# A minibinder at the TIR domain of human Toll-like receptor 6

The starting design was a 93-residue minibinder that lay against the TIR domain of human Toll-like receptor 6, using its second helix as the main contact surface and a β-hairpin alongside.

Target sequence: LQFHAFISYSEHDSAWVKSELVPYLEKEDIQICLHERNFVPGKSIVENIINCIEKSYKSIFVLSPNFVQSEWCHYELYFAHHNLFHEGSNNLILILLEPIPQNSIPNKYHKLKALMTQRTYLQWPKEKSKRGLFWANIRAAF

Starting binder sequence: SPPPVLIYFQGQALEYEGTSADAMAEVLDIMRRRRGDVTPIREMAFAFLLGMVEYYHDRYPEDDPDLRREMRRLRREARALLREFRRIVRRRQ

Predicted structure:
Amino acid sequence: LQFHAFISYSEHDSAWVKSELVPYLEKEDIQICLHERNFVPGKSIVENIINCIEKSYKSIFVLSPNFVQSEWCHYELYFAHHNLFHEGSNNLILILLEPIPQNSIPNKYHKLKALMTQRTYLQWPKEKSKRGLFWANIRAAF
Amino acid sequence: SPPPVLIYFQGQALEYEGTSADAMAEVLDIMRRRRGDVTPIREMAFAFLLGMVEYYHDRYPEDDPDLRREMRRLRREARALLREFRRIVRRRQ
Repeated sequence: LQFHAFISYSEHDSAWVKSELVPYLEKEDIQICLHERNFVPGKSIVENIINCIEKSYKSIFVLSPNFVQSEWCHYELYFAHHNLFHEGSNNLILILLEPIPQNSIPNKYHKLKALMTQRTYLQWPKEKSKRGLFWANIRAAF
Repeated sequence: SPPPVLIYFQGQALEYEGTSADAMAEVLDIMRRRRGDVTPIREMAFAFLLGMVEYYHDRYPEDDPDLRREMRRLRREARALLREFRRIVRRRQ
């Protein structure tokens, strides 16, 4: 079984992901790889993570100051060539949940800084009236 | 008793059964088995997992000197293979 996407996010953003993003995607019949549901018992966590990533058509990253502070160290290698390999850009959806001040990004996160300056991302709007467009753009990315 | 090896995925710290050297060995084994079929997605998955295991090990290194030595060897081999995978993916593009 193939997934349309997997979602990477900080636990501090979990409420938004599980109350807004996942329900929308599932309502639209977009299949999401989630460790709570899709890991195969009896297989190692390593194998389950590889399967989740390689069987997902797209990667969704929910970016926020929380994500930078707690999660990005785990993803710096993941994005090492992704930014440089334009061919993979259709497979990457970046959601900016909250603004990330550029001076808050540690200097060692070279790939994150490049990603933030080079890629288009979908910003979660503070204005409720603009959220319909946000969701339309999310849907169009599939 | 040592703390469990943790791999961070989707906002959760997932417990790995085994040592950090066991986790690195498993990643390397999977990379070796897929050496003939490297894709951009697989290369990114391996880079992600290698980074996760290395992050945990750097924070909670093994007390056993034999395991620390084994981990250094495994890490060196996995990084060399990842560089090979990246060259393959880049050449095909």

Binder helix 2 covered a hydrophobic patch formed by target V46, I49, I50 and I53 and extended to target C73, H74, Y75, L77 and Y78. The hairpin turn hydrogen-bonded to the target backbone, while binder R34 and R42 formed salt bridges with target E54. All structures and effects on binding described here were computed, not measured. Each mutant was compared with its parent, the best design up to that point.

## Helix 2 and the neighbouring strand

In Y8P+L49M, the replaced tyrosine of binder strand 1 had touched target H74, and the helix 2 leucine had rested on target V46, I49 and I50. Against the parent, the pair won on predicted binding and was carried forward. The pose shifted, bringing binder P8 to target W72, while M49 kept the leucine's partners. Flexible methionine may have fitted the aliphatic patch better, although this mutant could not separate the two mutations.

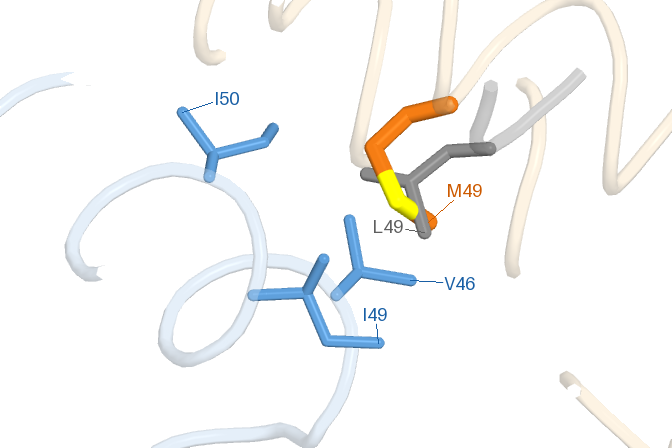
L49M beside target V46, I49 and I50, with the old side chain gray, the new one orange and target residues blue. Here and below, any dashes link polar atoms that lie close in one sampled model; the text counts only contacts that most of the models share.

Y55R changed a helix 2 tyrosine that lay against target H74. With it, the target was predicted to find the binder a slightly tighter partner, and the mutation was kept. Binder R55 touched target C73, and binder M52 regained target H74. A long, polar side chain may have suited this spot a little better than a ring.

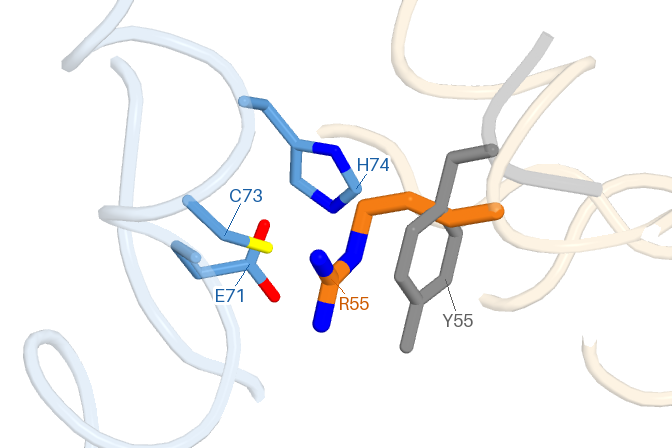
Y55R with target E71, C73 and H74.

A45S added a hydroxyl to a helix 2 alanine seated on target I50 and I53. Versus the parent, this mutant was predicted to be much the weaker binder. It could not be placed reliably on the target. The cost of burying a polar group between isoleucines offered a plausible reason.

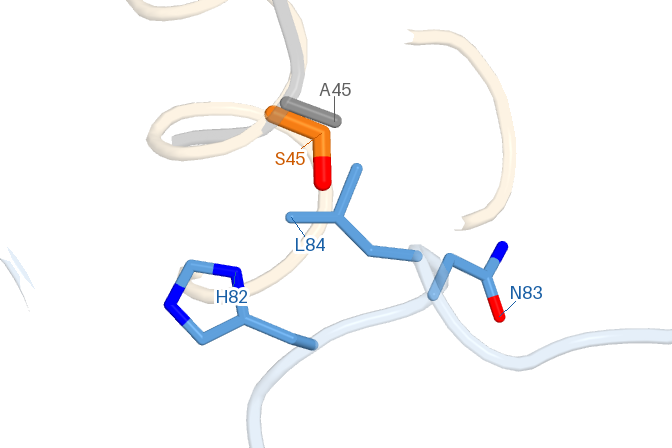
A45S with target H82, N83 and L84, the parent overlaid on the mutant's pose.

M44I altered the adjacent methionine, which had contacted target F6 and Y78. The mutant's computed affinity rose above the parent's, making it the new parent. Binder I44 met target Y78, H81 and H82, while binder E43 reached target H81 and binder A47 reached target L77. The compact, branched side chain apparently helped this stretch of helix settle against the target's rings.

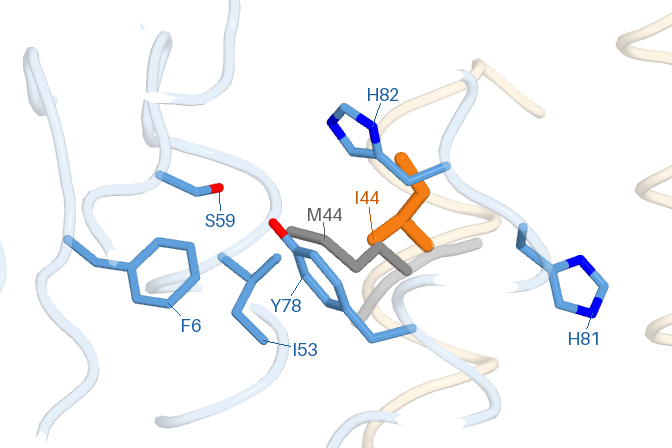
M44I among target F6, I53, Y78, H81 and H82.

## The charged rim

R42L removed a helix 2 arginine that formed a salt bridge with target E54. Against the target, the modelled leucine form performed far worse than the parent. Binder L42 found no stable partner, the pose moved, and binder Q10 lost its backbone hydrogen bond to target Y9. The charge pair had probably helped hold the binder in register.

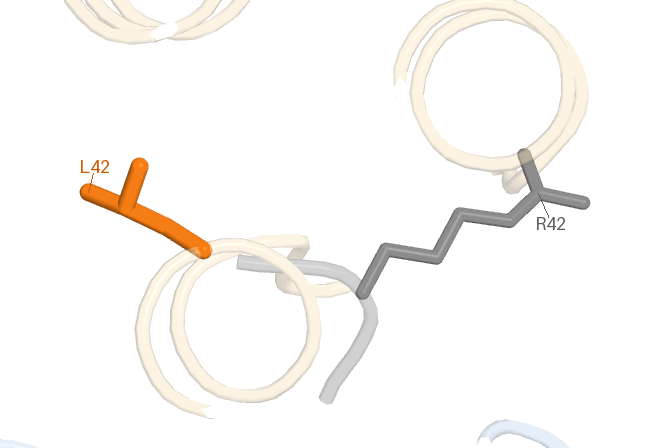
R42L, with the parent overlaid on the mutant's pose.

Y16V+R34Y replaced a strand 2 tyrosine lying on target I45 and V46, and a helix 1 arginine bonded to target N51 and E54. The pair lost heavily to the parent on predicted binding. No dependable pose emerged, so the loss could not be assigned to either the smaller valine or the new ring.

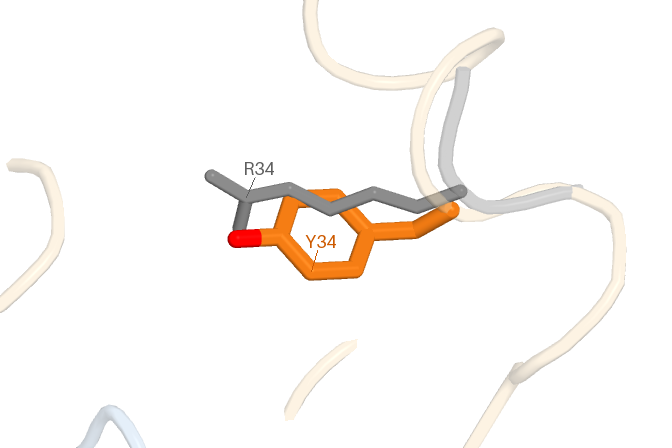
R34Y, with the parent superimposed on the mutant's pose.

## The hydrophobic face of helix 2

I44N+M49F changed the isoleucine touching target Y78, H81 and H82 and the methionine touching target V46, I49 and I50. With both built in, the target was expected to find the binder a far looser partner. In a shifted pose, binder N44 lay on target F79 and H82, and binder F49 added target Y75 to the methionine's partners. Polarity at position 44, rigid bulk at 49, or both could have been responsible.

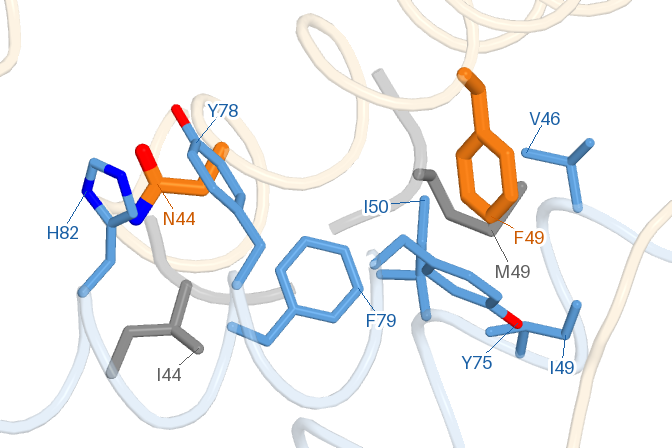
I44N+M49F with target V46, I49, I50, Y75, Y78, F79 and H82.

A47L enlarged an alanine facing target L77 and H81. This mutant was probably a weaker binder than the parent, though the prediction left some doubt. Leucine kept both partners, but binder E43 lost its hydrogen bond to target H81 and binder I44 parted from target H82. The added bulk may have crowded its neighbours away.

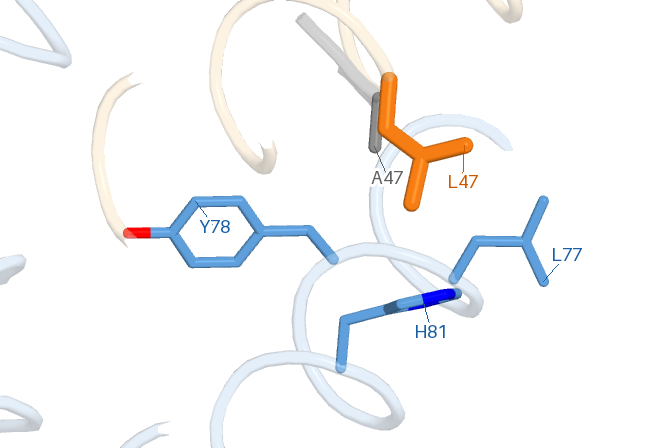
A47L with target L77, Y78 and H81.

M49L restored the starting leucine where methionine had covered target V46, I49 and I50. Predicted affinity sank below the parent's. Leucine touched the same residues, although binder R34 lost its hydrogen bond to target N51. This isolated a preference for methionine, perhaps because an unbranched chain adapted more easily to the patch.

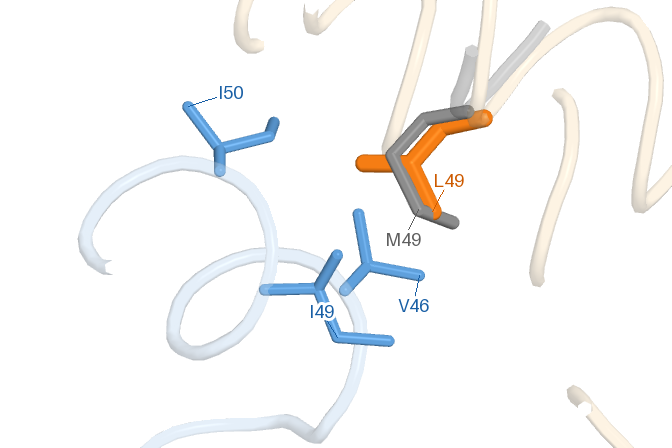
M49L with target V46, I49 and I50.

M52I replaced a methionine one turn along, which had leaned on target H74. The isoleucine form was computed to perform better than the parent and took its place. Binder I52 now met target Y75, and binder F48 gained target F6 and F61. The shorter, branched residue may have let that phenylalanine sit deeper.

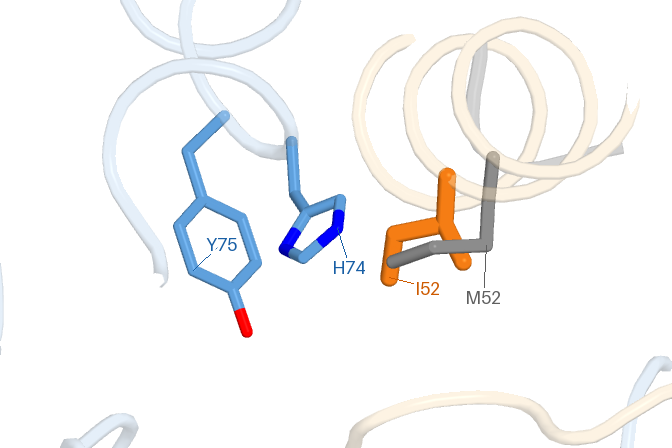
M52I with target H74 and Y75.

## The hairpin turn and helix 1

G11K put a side chain on the turn glycine, whose backbone hydrogen-bonded to that of target Y9. Against the parent, it lost by a wide margin on predicted binding. Binder K11 pressed on target Y9, E11 and K18, and binder Q10 lost hydrogen bonds to target I7 and Y9. Repulsion from target K18 and strain in the turn were both plausible causes.

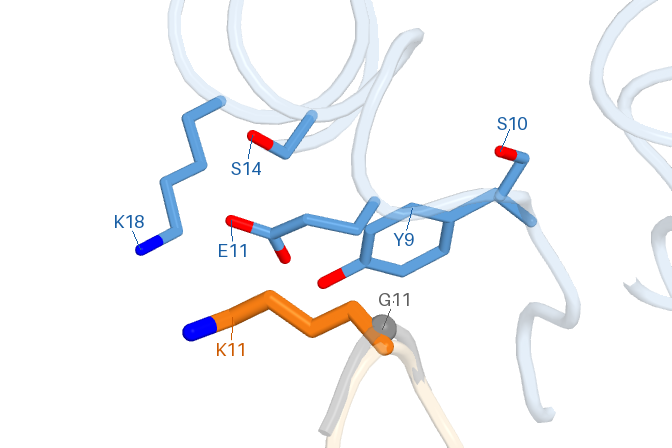
G11K with target Y9, S10, E11, S14 and K18.

R34K exchanged the arginine that formed salt bridges with target E47 and E54 and a hydrogen bond with target N51. The target was predicted to find this mutant an essentially unchanged partner, and the parent was retained. Binder K34 made no lasting contact, while helix 3 picked up target L84 and F85. Either the arginine's bonds contributed little or the new contacts compensated.

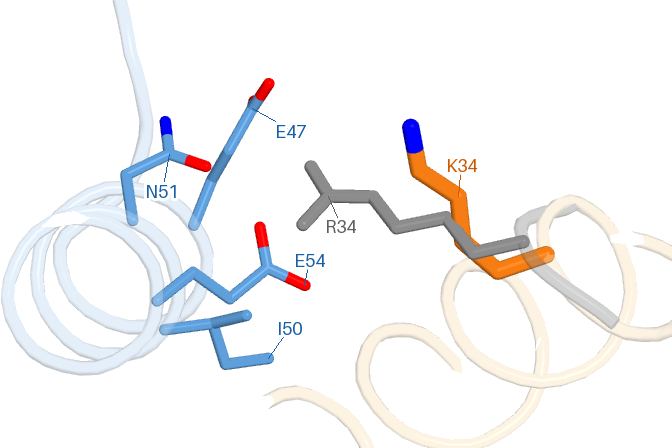
R34K with target E47, I50, N51 and E54.

## Along the length of helix 2

M49L+R55Y reverted both the methionine on target V46, I49 and I50 and the arginine on target C73 and H74. Versus the parent, the mutant was modelled as a far weaker binder. Both positions kept their partners, so local contacts did not explain the size of the loss. Its direction agreed with the earlier single mutations at these sites.

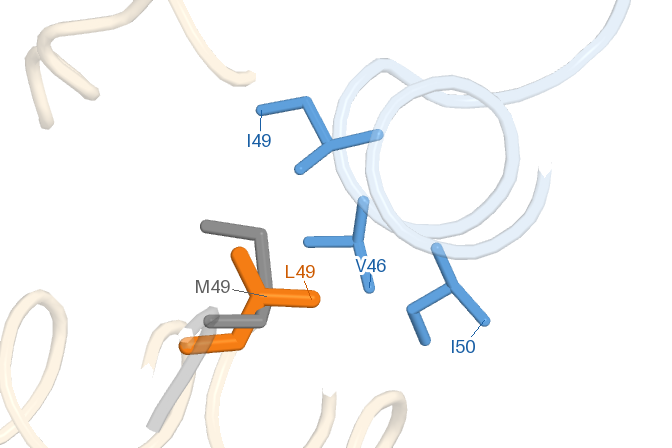
M49L of the double mutant, with target V46, I49 and I50.

R42K+I52H changed the arginine paired with target E54 and the isoleucine on target Y75. Computed affinity fell far below the parent's. Binder K42 preserved the salt bridge, whereas binder H52 left target Y75 and hydrogen-bonded to target H74. Lost hydrophobic packing at position 52 was a reasonable suspect, but neither mutation was tested alone.

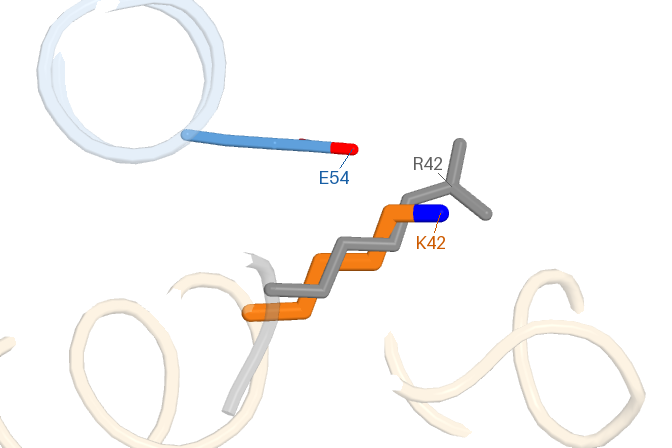
R42K with target E54.

## The turn and helix 3

Q10T+L82V shortened the turn glutamine, which bonded to the backbone of target I7, C33 and H35, and a helix 3 leucine resting on target L77 and H81. This form was predicted to perform far worse than the parent. The pose shifted, and binder T10 kept a backbone bond to target Y9 but lacked the glutamine's side-chain bonds, while binder V82 only grazed target H81. Insufficient reach at either site could have accounted for the loss.

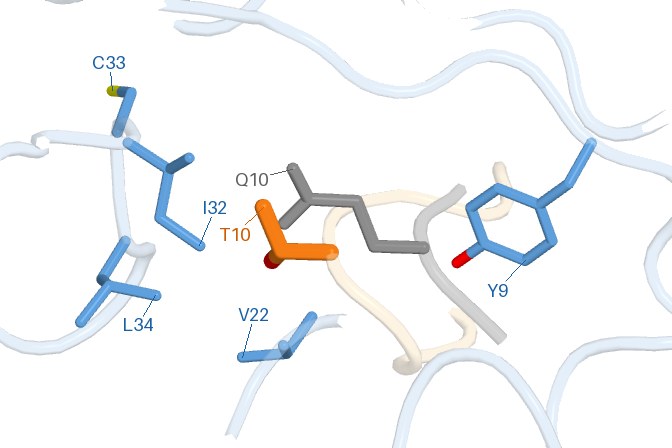
Q10T with target Y9, C33 and L34, the parent overlaid on the mutant's pose.

L82F placed a ring where that leucine had touched target L77 and H81. It lost to the parent on predicted binding. Binder F82 retained only target H81, which lost its hydrogen bond with binder E43. Leucine's shape seemed better suited to spanning the two target residues.

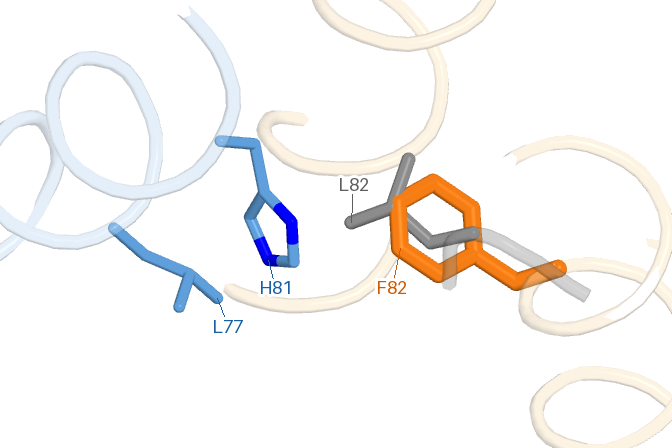
L82F with target L77 and H81.

## The interface as a whole

The best design carried Y8P+M44I+L49M+M52I+Y55R. It was predicted to bind far better than the starting design, through a confidently modelled interface.

Final binder sequence: SPPPVLIPFQGQALEYEGTSADAMAEVLDIMRRRRGDVTPIREIAFAFMLGIVERYHDRYPEDDPDLRREMRRLRREARALLREFRRIVRRRQ

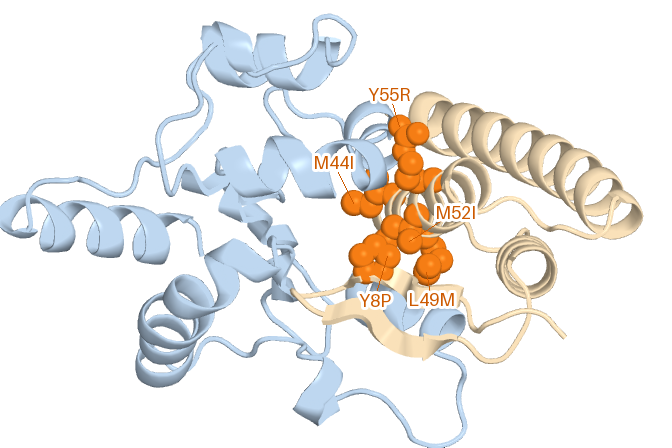
The final complex, with the target pale blue, the binder pale orange and side chains that differ from the start as orange spheres.

The predictions favored a closely fitted hydrophobic face on binder helix 2: methionine at 49 over target V46, I49 and I50, isoleucine at 44 against target Y78, H81 and H82, and isoleucine at 52 on target Y75. These surrounded binder F48, which was never varied. Alanine was preferred at binder position 45 and probably at 47, leucine at 82, and, slightly, arginine at 55. Proline at 8 was never assessed alone.

Around this core, the predictions favored binder R42 opposite target E54 and a turn that bonded to the target backbone, with glycine at 11 and probably glutamine at 10. Binder position 34 accepted lysine as well as arginine. The changes to avoid were a hydroxyl at 45, loss of the positive charge at 42, lysine in the turn near target K18, and extra bulk beside target L77 and H81.